# Nanobody design against a TetR family regulator

The target was a TetR family transcriptional regulator from Sandaracinus amylolyticus.

Target sequence: MVEMLEASRDALVATATRAVDREPLQGAPSYSRDDLAQMVDGFLHVLRERADARSDDAYEFYIDTVIPGLVAQGSSPESIVHGTVAWCARVMVLATRGLPHPDDTVELDWLAAFFAGYVRDIANSAFRAARK

Starting nanobody, numbered sequentially along its chain: QVQLQESGGGLVQPGGSLRLSCAASGFTVSEAHMRWYRQAPGEEREFVAFIMLSGGYTNYADSVKGRFTISRDNGKNTLYLQMNSLKPEDTAVYFCVALLRNFRLSWGQGTQVTVSS

Predicted starting complex, target first:
């Protein structure tokens, strides 16, 4: 799964670019295509670290510090969660279209479980920051 | 190669001040989320201060609010921690940490701050 998504990097960048162009996150800076490409690379890095059972330090830094910063700069928790879910859904579509065999659904289940935790962690951090 | 080098630690009296520096190479400090941590002997690392990559947002641990200020100088590619009204409980090794846009982490080696009479 992670290898296939890594090979689909350009499609992920194009997806992120279209999503930001259509629905910019309120309170977030304007992102260049290079910025979005680096953010996609960061997402793929977190997936690789998780798949290889390595450190979650970058993920936790992002959840615990960066997400509250976005709220403080004017992004609503609802918009952050909506954008996260929309991103996760688009990645699932790309992952499904990349499957060579029906038995690859086990890897989709792994990815879905990761996204469920990611959406939960994002939501908890963003709504906690908004109550401050 | 991404590197962070802390400096400016030392021995200081209670109520004194220090400014820590974290010189960055291999990336631009304004393009990373940056934090200061500290670690006292026998303790886990503790969050101290954060500056968001695009600037404008900073946050602090409750124990240092009003006493410490995080800042950066883009011309010197350096992150700072101004530490005022220092207390014995501020004694620790202080580390700077960068989270780049591609979620790579970089850690400094740390600088010792000792607050003692």
């Amino acid at each position: 799964m992670v290898e296939m998504l890594e090979a689909s990097r350009d499609a992920l960048v194009a997806t992120a670019t279209r999503a930001v162009d259509r629905e910019p996150l309120q309170g977030a800076p304007s992102y260049s295509r290079d910025d979005l490409a680096q953010m996609v690379d960061g997402f793929l890095h977190v997936l690789r670290e998780r798949a290889d059972a390595r450190s979650d330090d970058a993920y936790e830094f992002y959840i615990d510090t960066v997400i509250p910063g976005l709220v403080a700069q004017g992004s609503s928790p609802e918009s952050i969660v909506h954008g996260t879910v929309a991103w996760c859904a688009r990645v699932m579509v790309l992952a499904t279209r990349g499957l060579p065999h029906p038995d690859d659904t086990v890897e989709l289940d792994w990815l879905a479980a990761f996204f469920a935790g990611y959406v939960r962690d994002i939501a908890n951090s963003a709504f906690r920051a908004a109550r401050k | 190669q991404v590197q962070l080098q802390e400096s400016g630690g030392g021995l200081v009296q209670p109520g004194g001040s220090l400014r820590l520096s974290c010189a960055a190479s291999g990336f631009t400090v304004s393009e990373a989320h940056m934090r200061w941590y500290r670690q006292a002997p026998g303790e886990e690392r503790e969050f101290v201060a954060f500056i968001m990559l695009s600037g404008g947002y900073t946050n602090y641990a409750d124990s240092v609010k009003g006493r410490f200020t995080i800042s950066r100088d883009n011309g010197k590619n350096t992150l700072y921690l101004q530490m005022n009204s220092l207390k014995p409980e501020d004694t620790a090794v202080y580390f700077c940490v960068a989270l780049l846009r591609n979620f790579r982490l970089s850690w400094g080696q740390g600088t010792q701050v000792t607050v003692s009479s």

All structures and binding effects described here came from computation rather than measurement.

## Design 1: Arg35Val and Asn102Tyr

The binder's Arg35, in CDR1, lay against the target's Phe61 and hydrogen-bonded to Thr65. Asn102, in CDR3, only grazed target residues Gln38, Asp41, Gly42 and His45. With both replacements in place, predicted binding was weaker than for the starting nanobody, which remained the incumbent, or best design so far.

Val35 kept only Phe61, while Tyr102 reached the target's Met39, Phe43 and Tyr62 and hydrogen-bonded to Tyr118. These new contacts brought no net gain, and neither replacement could be blamed individually.

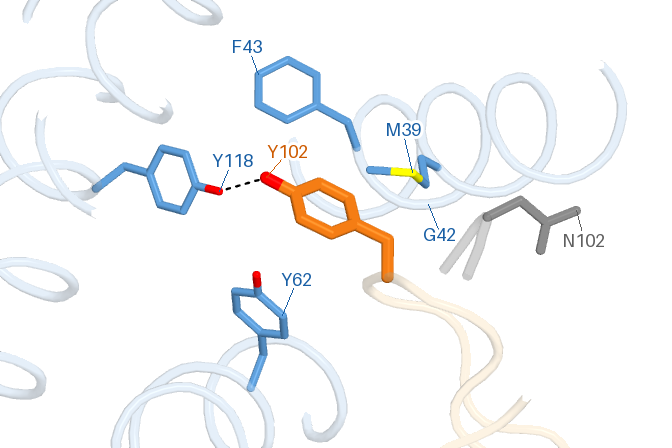
Asn102Tyr near target Met39, Phe43, Tyr62 and Tyr118, with the old binder overlaid on the new pose (old side chain gray, new orange, target blue). Only one of the repeated predictions is pictured each time, with dashes for its possible hydrogen bonds; the text counts only contacts that most of the models share.

## Design 2: Arg101Asn and Leu105Val

In CDR3, Arg101 formed a salt bridge with the target's Asp35 and touched Gln38, while Leu105 rested on target Asp57, Ala58 and Phe61. Per the model, binding moved downward, and the incumbent stayed.

Neutral Asn101 lost the salt bridge, and the shorter Val105 no longer reached Phe61. Either loss could have contributed.

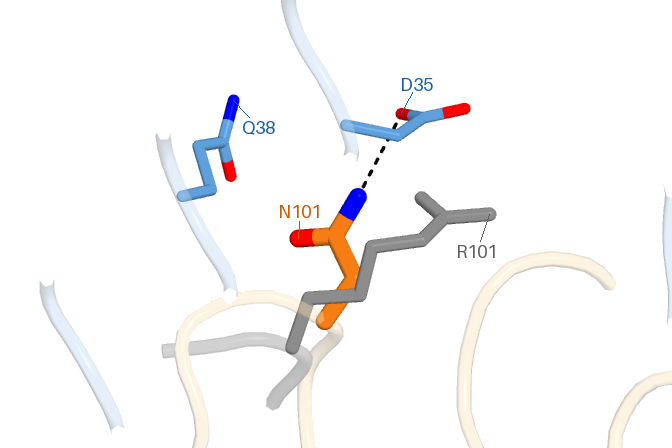
Arg101Asn beside target Asp35 and Gln38.

## Design 3: Arg35Ala

This replacement removed the binder arginine that touched target Phe61 and Thr65. In the simulated complex, the variant was predicted to bind more favorably, and it became the incumbent.

Ala35 gave up the hydrogen bond but kept Phe61, which the binder's framework Tyr37 now also touched. A small side chain probably suited this aromatic surface better than a bulky, charged one.

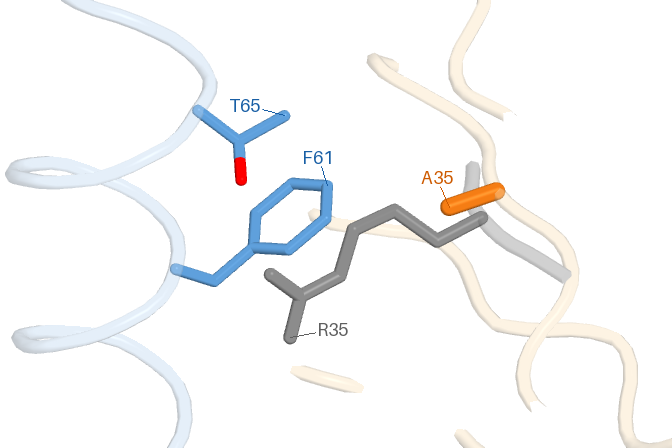
Arg35Ala beside target Phe61 and Thr65.

## Design 4: His33Tyr

His33, in CDR1, sat against the target's Val66. With tyrosine there, modelled binding was weaker than for the incumbent, so histidine stayed.

Tyr33 still touched Val66, but the binder's Met52 lost that contact and its Ser54 lost a hydrogen bond to target Gln73. The larger ring may have displaced neighboring CDR2.

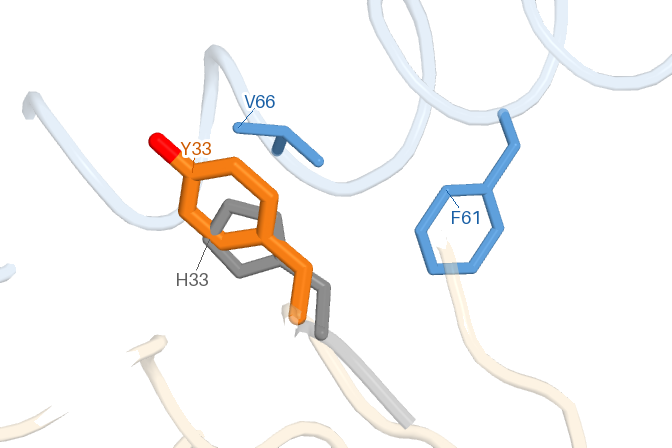
His33Tyr beside target Phe61 and Val66.

## Design 5: Phe103Met

Phe103, in CDR3, nestled among target Gly42, Val46, Ala58, Tyr59 and Tyr62. Computed binding rose after the replacement, which joined Ala35 in the incumbent.

Met103 kept those partners and added target His45. A flexible hydrophobic chain plausibly fitted this space between helices better than a rigid ring.

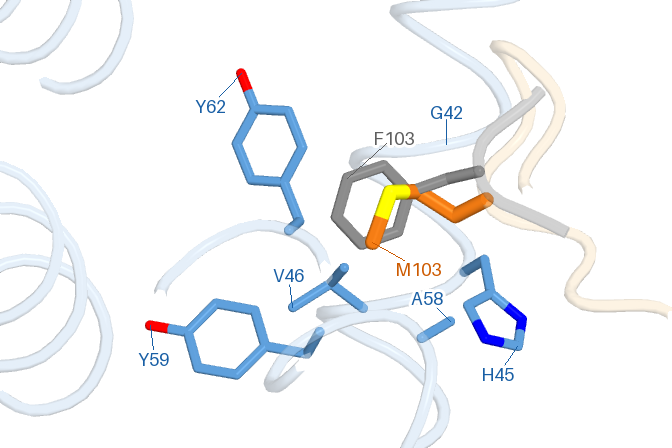
Phe103Met among target Gly42, His45, Val46, Ala58, Tyr59 and Tyr62.

## Design 6: Leu99Thr and Asn102Tyr

Leu99, in CDR3, covered target Ala58, Phe61 and Tyr62, and Asn102 now touched target Asp41. This variant was predicted to bind far less favorably than the incumbent and was dropped.

Thr99 retained only Phe61, Tyr102 shifted to target Met39, and the binder's Met103 lost His45 and Ala58. Reduced hydrophobic coverage and added bulk may together have disturbed the loop.

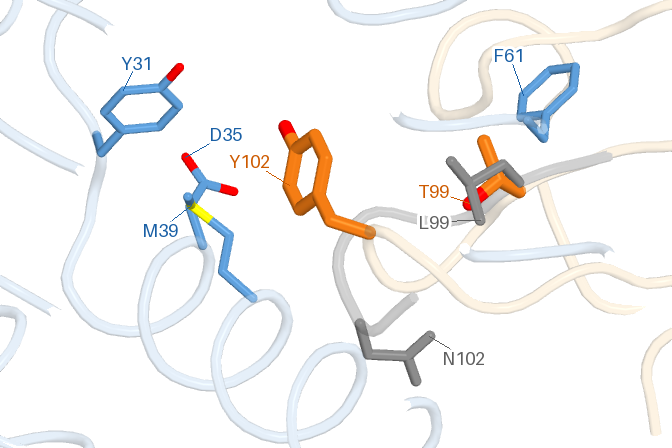
Leu99Thr and Asn102Tyr near target Tyr31, Asp35, Met39 and Phe61, with the old binder overlaid on the new pose.

## Design 7: Asn102His

Here the binder's Asn102, next to target Asp41, was replaced alone. With histidine in place, predicted binding was weaker, and the incumbent was kept.

His102 still touched Asp41, and the binder's Arg104 regained packing against target His45. The contacts did not explain the decline.

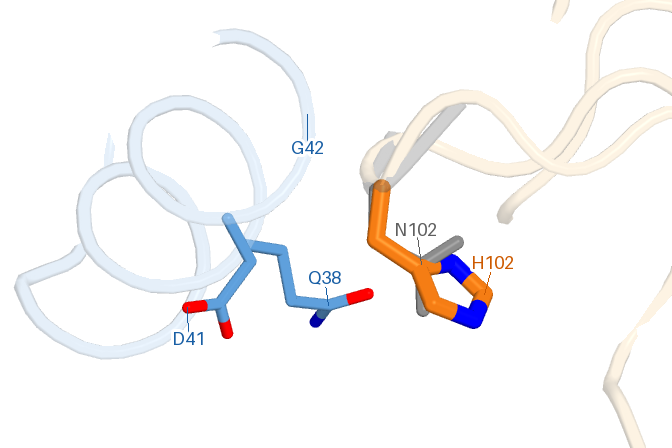
Asn102His beside target Gln38, Asp41 and Gly42.

## Design 8: Arg101Lys

The binder's Arg101 paired with target Asp35 and leaned on Gln38. Per the model, lysine left binding roughly level, so the incumbent kept arginine.

Lys101 preserved both the salt bridge and the Gln38 contact, suggesting that either long, positive side chain could serve.

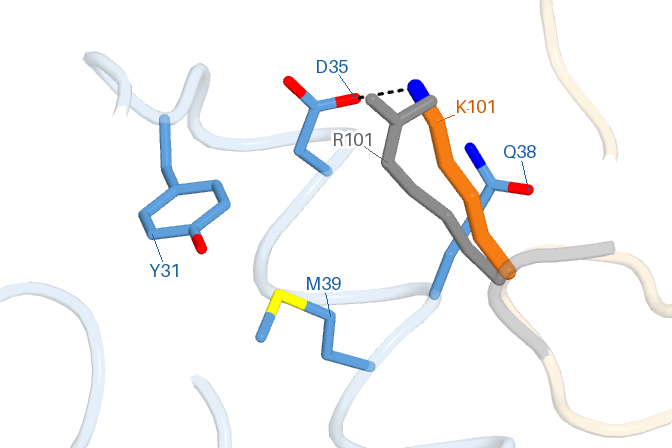
Arg101Lys near target Tyr31, Asp35, Gln38 and Met39.

## Design 9: Arg101Ala

The same arginine, partner to target Asp35 and Gln38, was cut back to a methyl group. From simulations of the complex, the variant was expected to bind less favorably than the incumbent, and it was set aside.

Ala101 touched Gln38 but could not form the salt bridge. Together with the lysine result, this pointed to the charge pair as the useful feature.

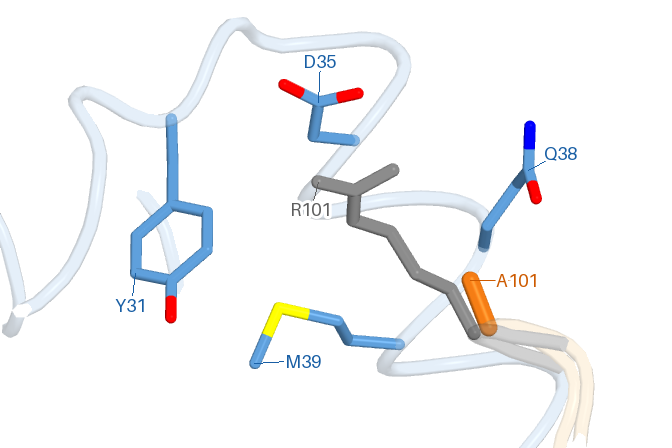
Arg101Ala near target Tyr31, Asp35, Gln38 and Met39.

## Design 10: Met52Arg

Met52, in CDR2, spanned target Val66, Gly69, Leu70 and Gln73. With arginine in place, expected binding was about the same, and the incumbent stood.

Arg52 kept only Leu70, but the binder's framework residues Tyr37 and Phe47 engaged target Thr65. Such gains may have offset the losses.

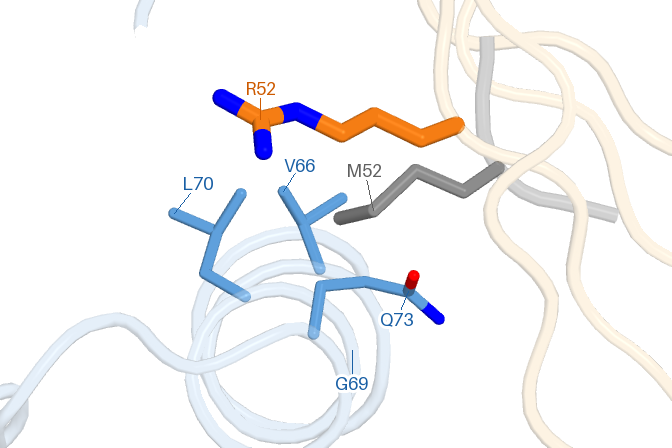
Met52Arg beside target Val66, Gly69, Leu70 and Gln73.

## Design 11: Leu105Val

In the incumbent, Leu105 touched target Asp57 and Ala58. Modelled binding fell when it alone became valine, so leucine stayed.

Val105 retained only Ala58, and the binder's Ser54 lost its hydrogen bond to target Gln73. Leucine's extra reach probably mattered, which may also partly explain design 2.

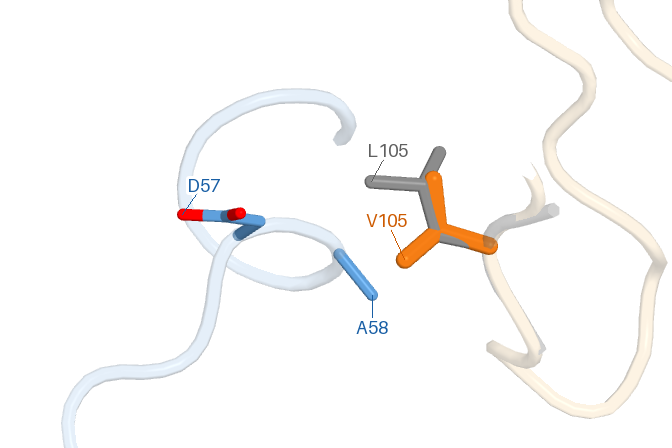
Leu105Val beside target Asp57 and Ala58.

## Design 12: Ser54Ala and Leu99Tyr

Ser54, in CDR2, hydrogen-bonded to target Gln73, while Leu99 lay on target Ala58, Phe61 and Tyr62. In simulation, the variant was predicted to bind less favorably than the incumbent, and it was discarded.

Ala54 bonded to Gln73 through the backbone, and Tyr99 kept leucine's partners. However, the binder's Met103 lost target His45, Val46 and Ala58 while gaining Phe43. The tyrosine may have crowded it, although the replacements were not separated.

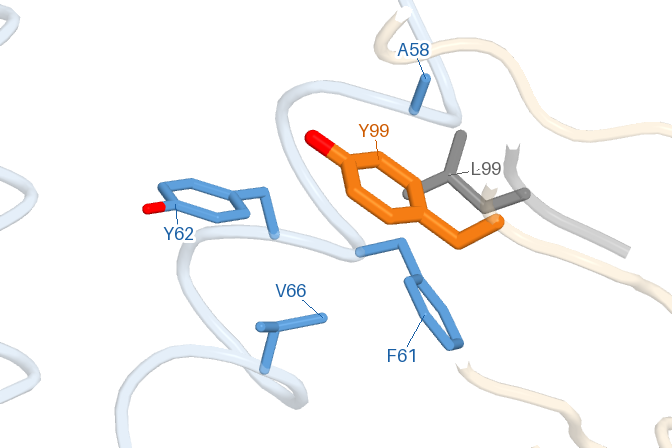
Leu99Tyr beside target Ala58, Phe61, Tyr62 and Val66.

## Design 13: Phe50Leu and Ser54Asp

In CDR2, Phe50 covered target Phe61, Thr65 and Val66, and Ser54 bonded to target Gln73. With both replaced, predicted binding was stronger, and the pair entered the incumbent.

Leu50 touched only Thr65, and Asp54 traded Gln73 for Pro29 in a target loop. Elsewhere, the binder's Tyr37 hydrogen-bonded to Thr65, its Phe47 rested on that same residue, and its Val97 met Phe61. The smaller leucine may have let the framework settle closer, but neither replacement could be credited alone.

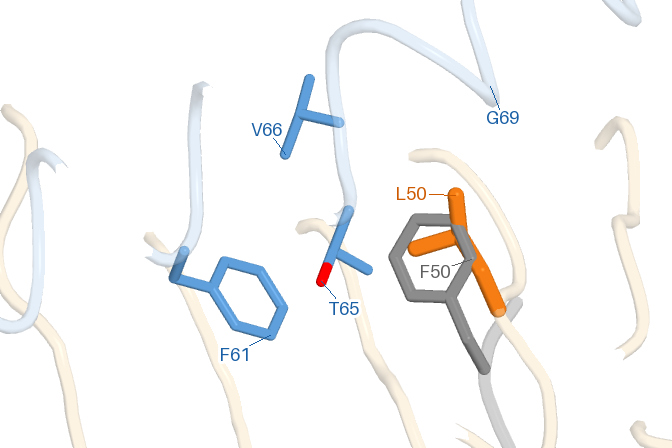
Phe50Leu beside target Phe61, Thr65, Val66 and Gly69.

## Design 14: Asn102Arg

The binder's Asn102 again only brushed target Gln38, Asp41, Gly42 and His45. Per the model, arginine moved binding downward, leaving the incumbent unchanged.

Arg102 touched Asp41 without forming a salt bridge, and the neighboring Arg101 lost packing against target Asp35 and Met39. Every replacement tried at 102 was larger than asparagine, so bulk may have been the shared problem.

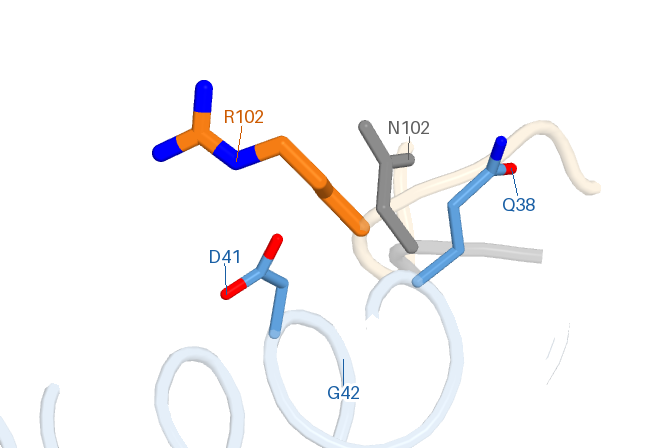
Asn102Arg beside target Gln38, Asp41 and Gly42.

## Design 15: Met103Val

The binder's Met103 reached in among target Gly42, Val46, Ala58 and Tyr62. The valine variant was predicted to bind less favorably than the incumbent, so methionine stayed.

Val103 touched target Asp41 and His45 instead. The binder's Arg101 lost its salt bridge, and its Asp54 came near the like-charged target Asp35. Valine was probably too short to anchor the loop, allowing the binder to shift.

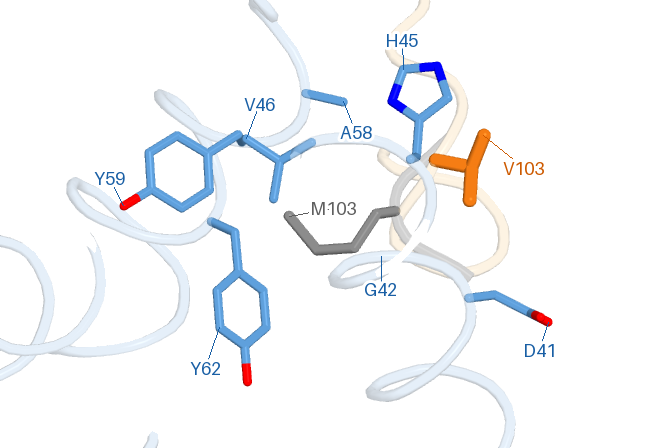
Met103Val near target Asp41, Gly42, His45, Val46, Ala58, Tyr59 and Tyr62.

## Design 16: Leu50Val and Leu99Lys

The binder's Leu50 touched target Thr65, and its Leu99 covered target Ala58, Phe61 and Tyr62. With both replacements in place, computed binding was far weaker, and the incumbent remained.

The complex could not be modelled reliably, so new contacts were unknown. Burying a charge against a hydrophobic patch was a plausible cause, though Val50 may have contributed.

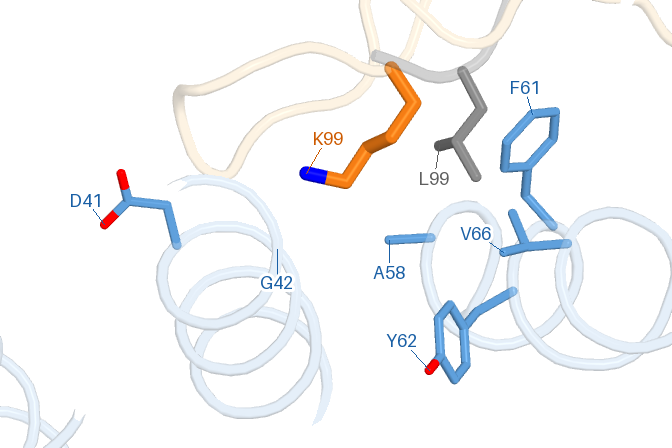
Leu99Lys with target Asp41, Gly42, Ala58, Phe61, Tyr62 and Val66.

## Design 17: Tyr57His

The binder's Tyr57, in CDR2, rested on target Gln73. Modelled binding moved neither clearly up nor down with histidine, and tyrosine was retained.

His57 kept the Gln73 contact, which either ring could apparently supply.

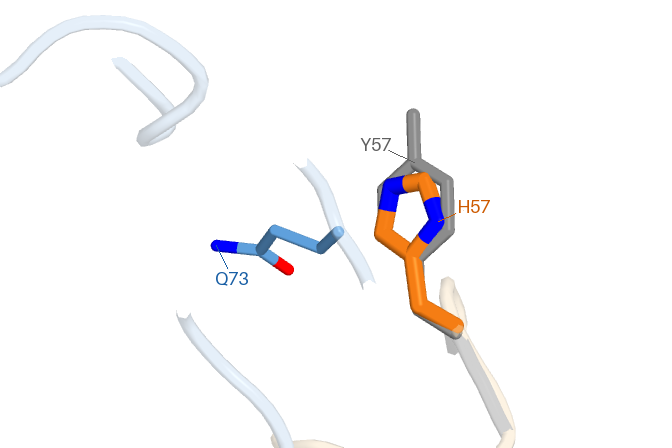
Tyr57His beside target Gln73.

## The resulting nanobody

Design 13 was the best overall, carrying Arg35Ala, Phe50Leu, Ser54Asp and Phe103Met. Its predicted binding was far better than the starting nanobody's, and its interface was modelled with confidence.

Final sequence: QVQLQESGGGLVQPGGSLRLSCAASGFTVSEAHMAWYRQAPGEEREFVALIMLDGGYTNYADSVKGRFTISRDNGKNTLYLQMNSLKPEDTAVYFCVALLRNMRLSWGQGTQVTVSS

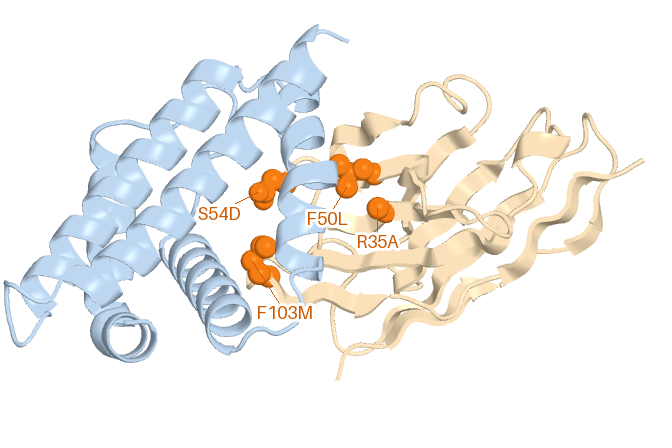
The final complex, with the target pale blue, the binder pale orange and the changed side chains as orange spheres.

## What the target wants

The predictions favored hydrophobic coverage of the target's helical face around Ala58, Phe61 and Tyr62, chiefly by CDR3. Methionine suited binder position 103 better than rigid phenylalanine or short valine, and leucine suited 105 better than valine. Leucine also looked best at 99, although its alternatives were tested only in pairs. Beside this patch, the model favored arginine or lysine at binder position 101 to pair with target Asp35.

Around target Phe61 and Thr65, the predictions favored a small residue at binder position 35, and leucine at 50 together with aspartate at 54, with framework Tyr37 and Phe47 joining the interface. Binder positions 52 and 57 tolerated the replacements tried.

The predictions argued against extra bulk at binder positions 33 and 102, shortening 103 or 105, removing the charge at 101 and, less certainly, placing a polar or charged residue at 99.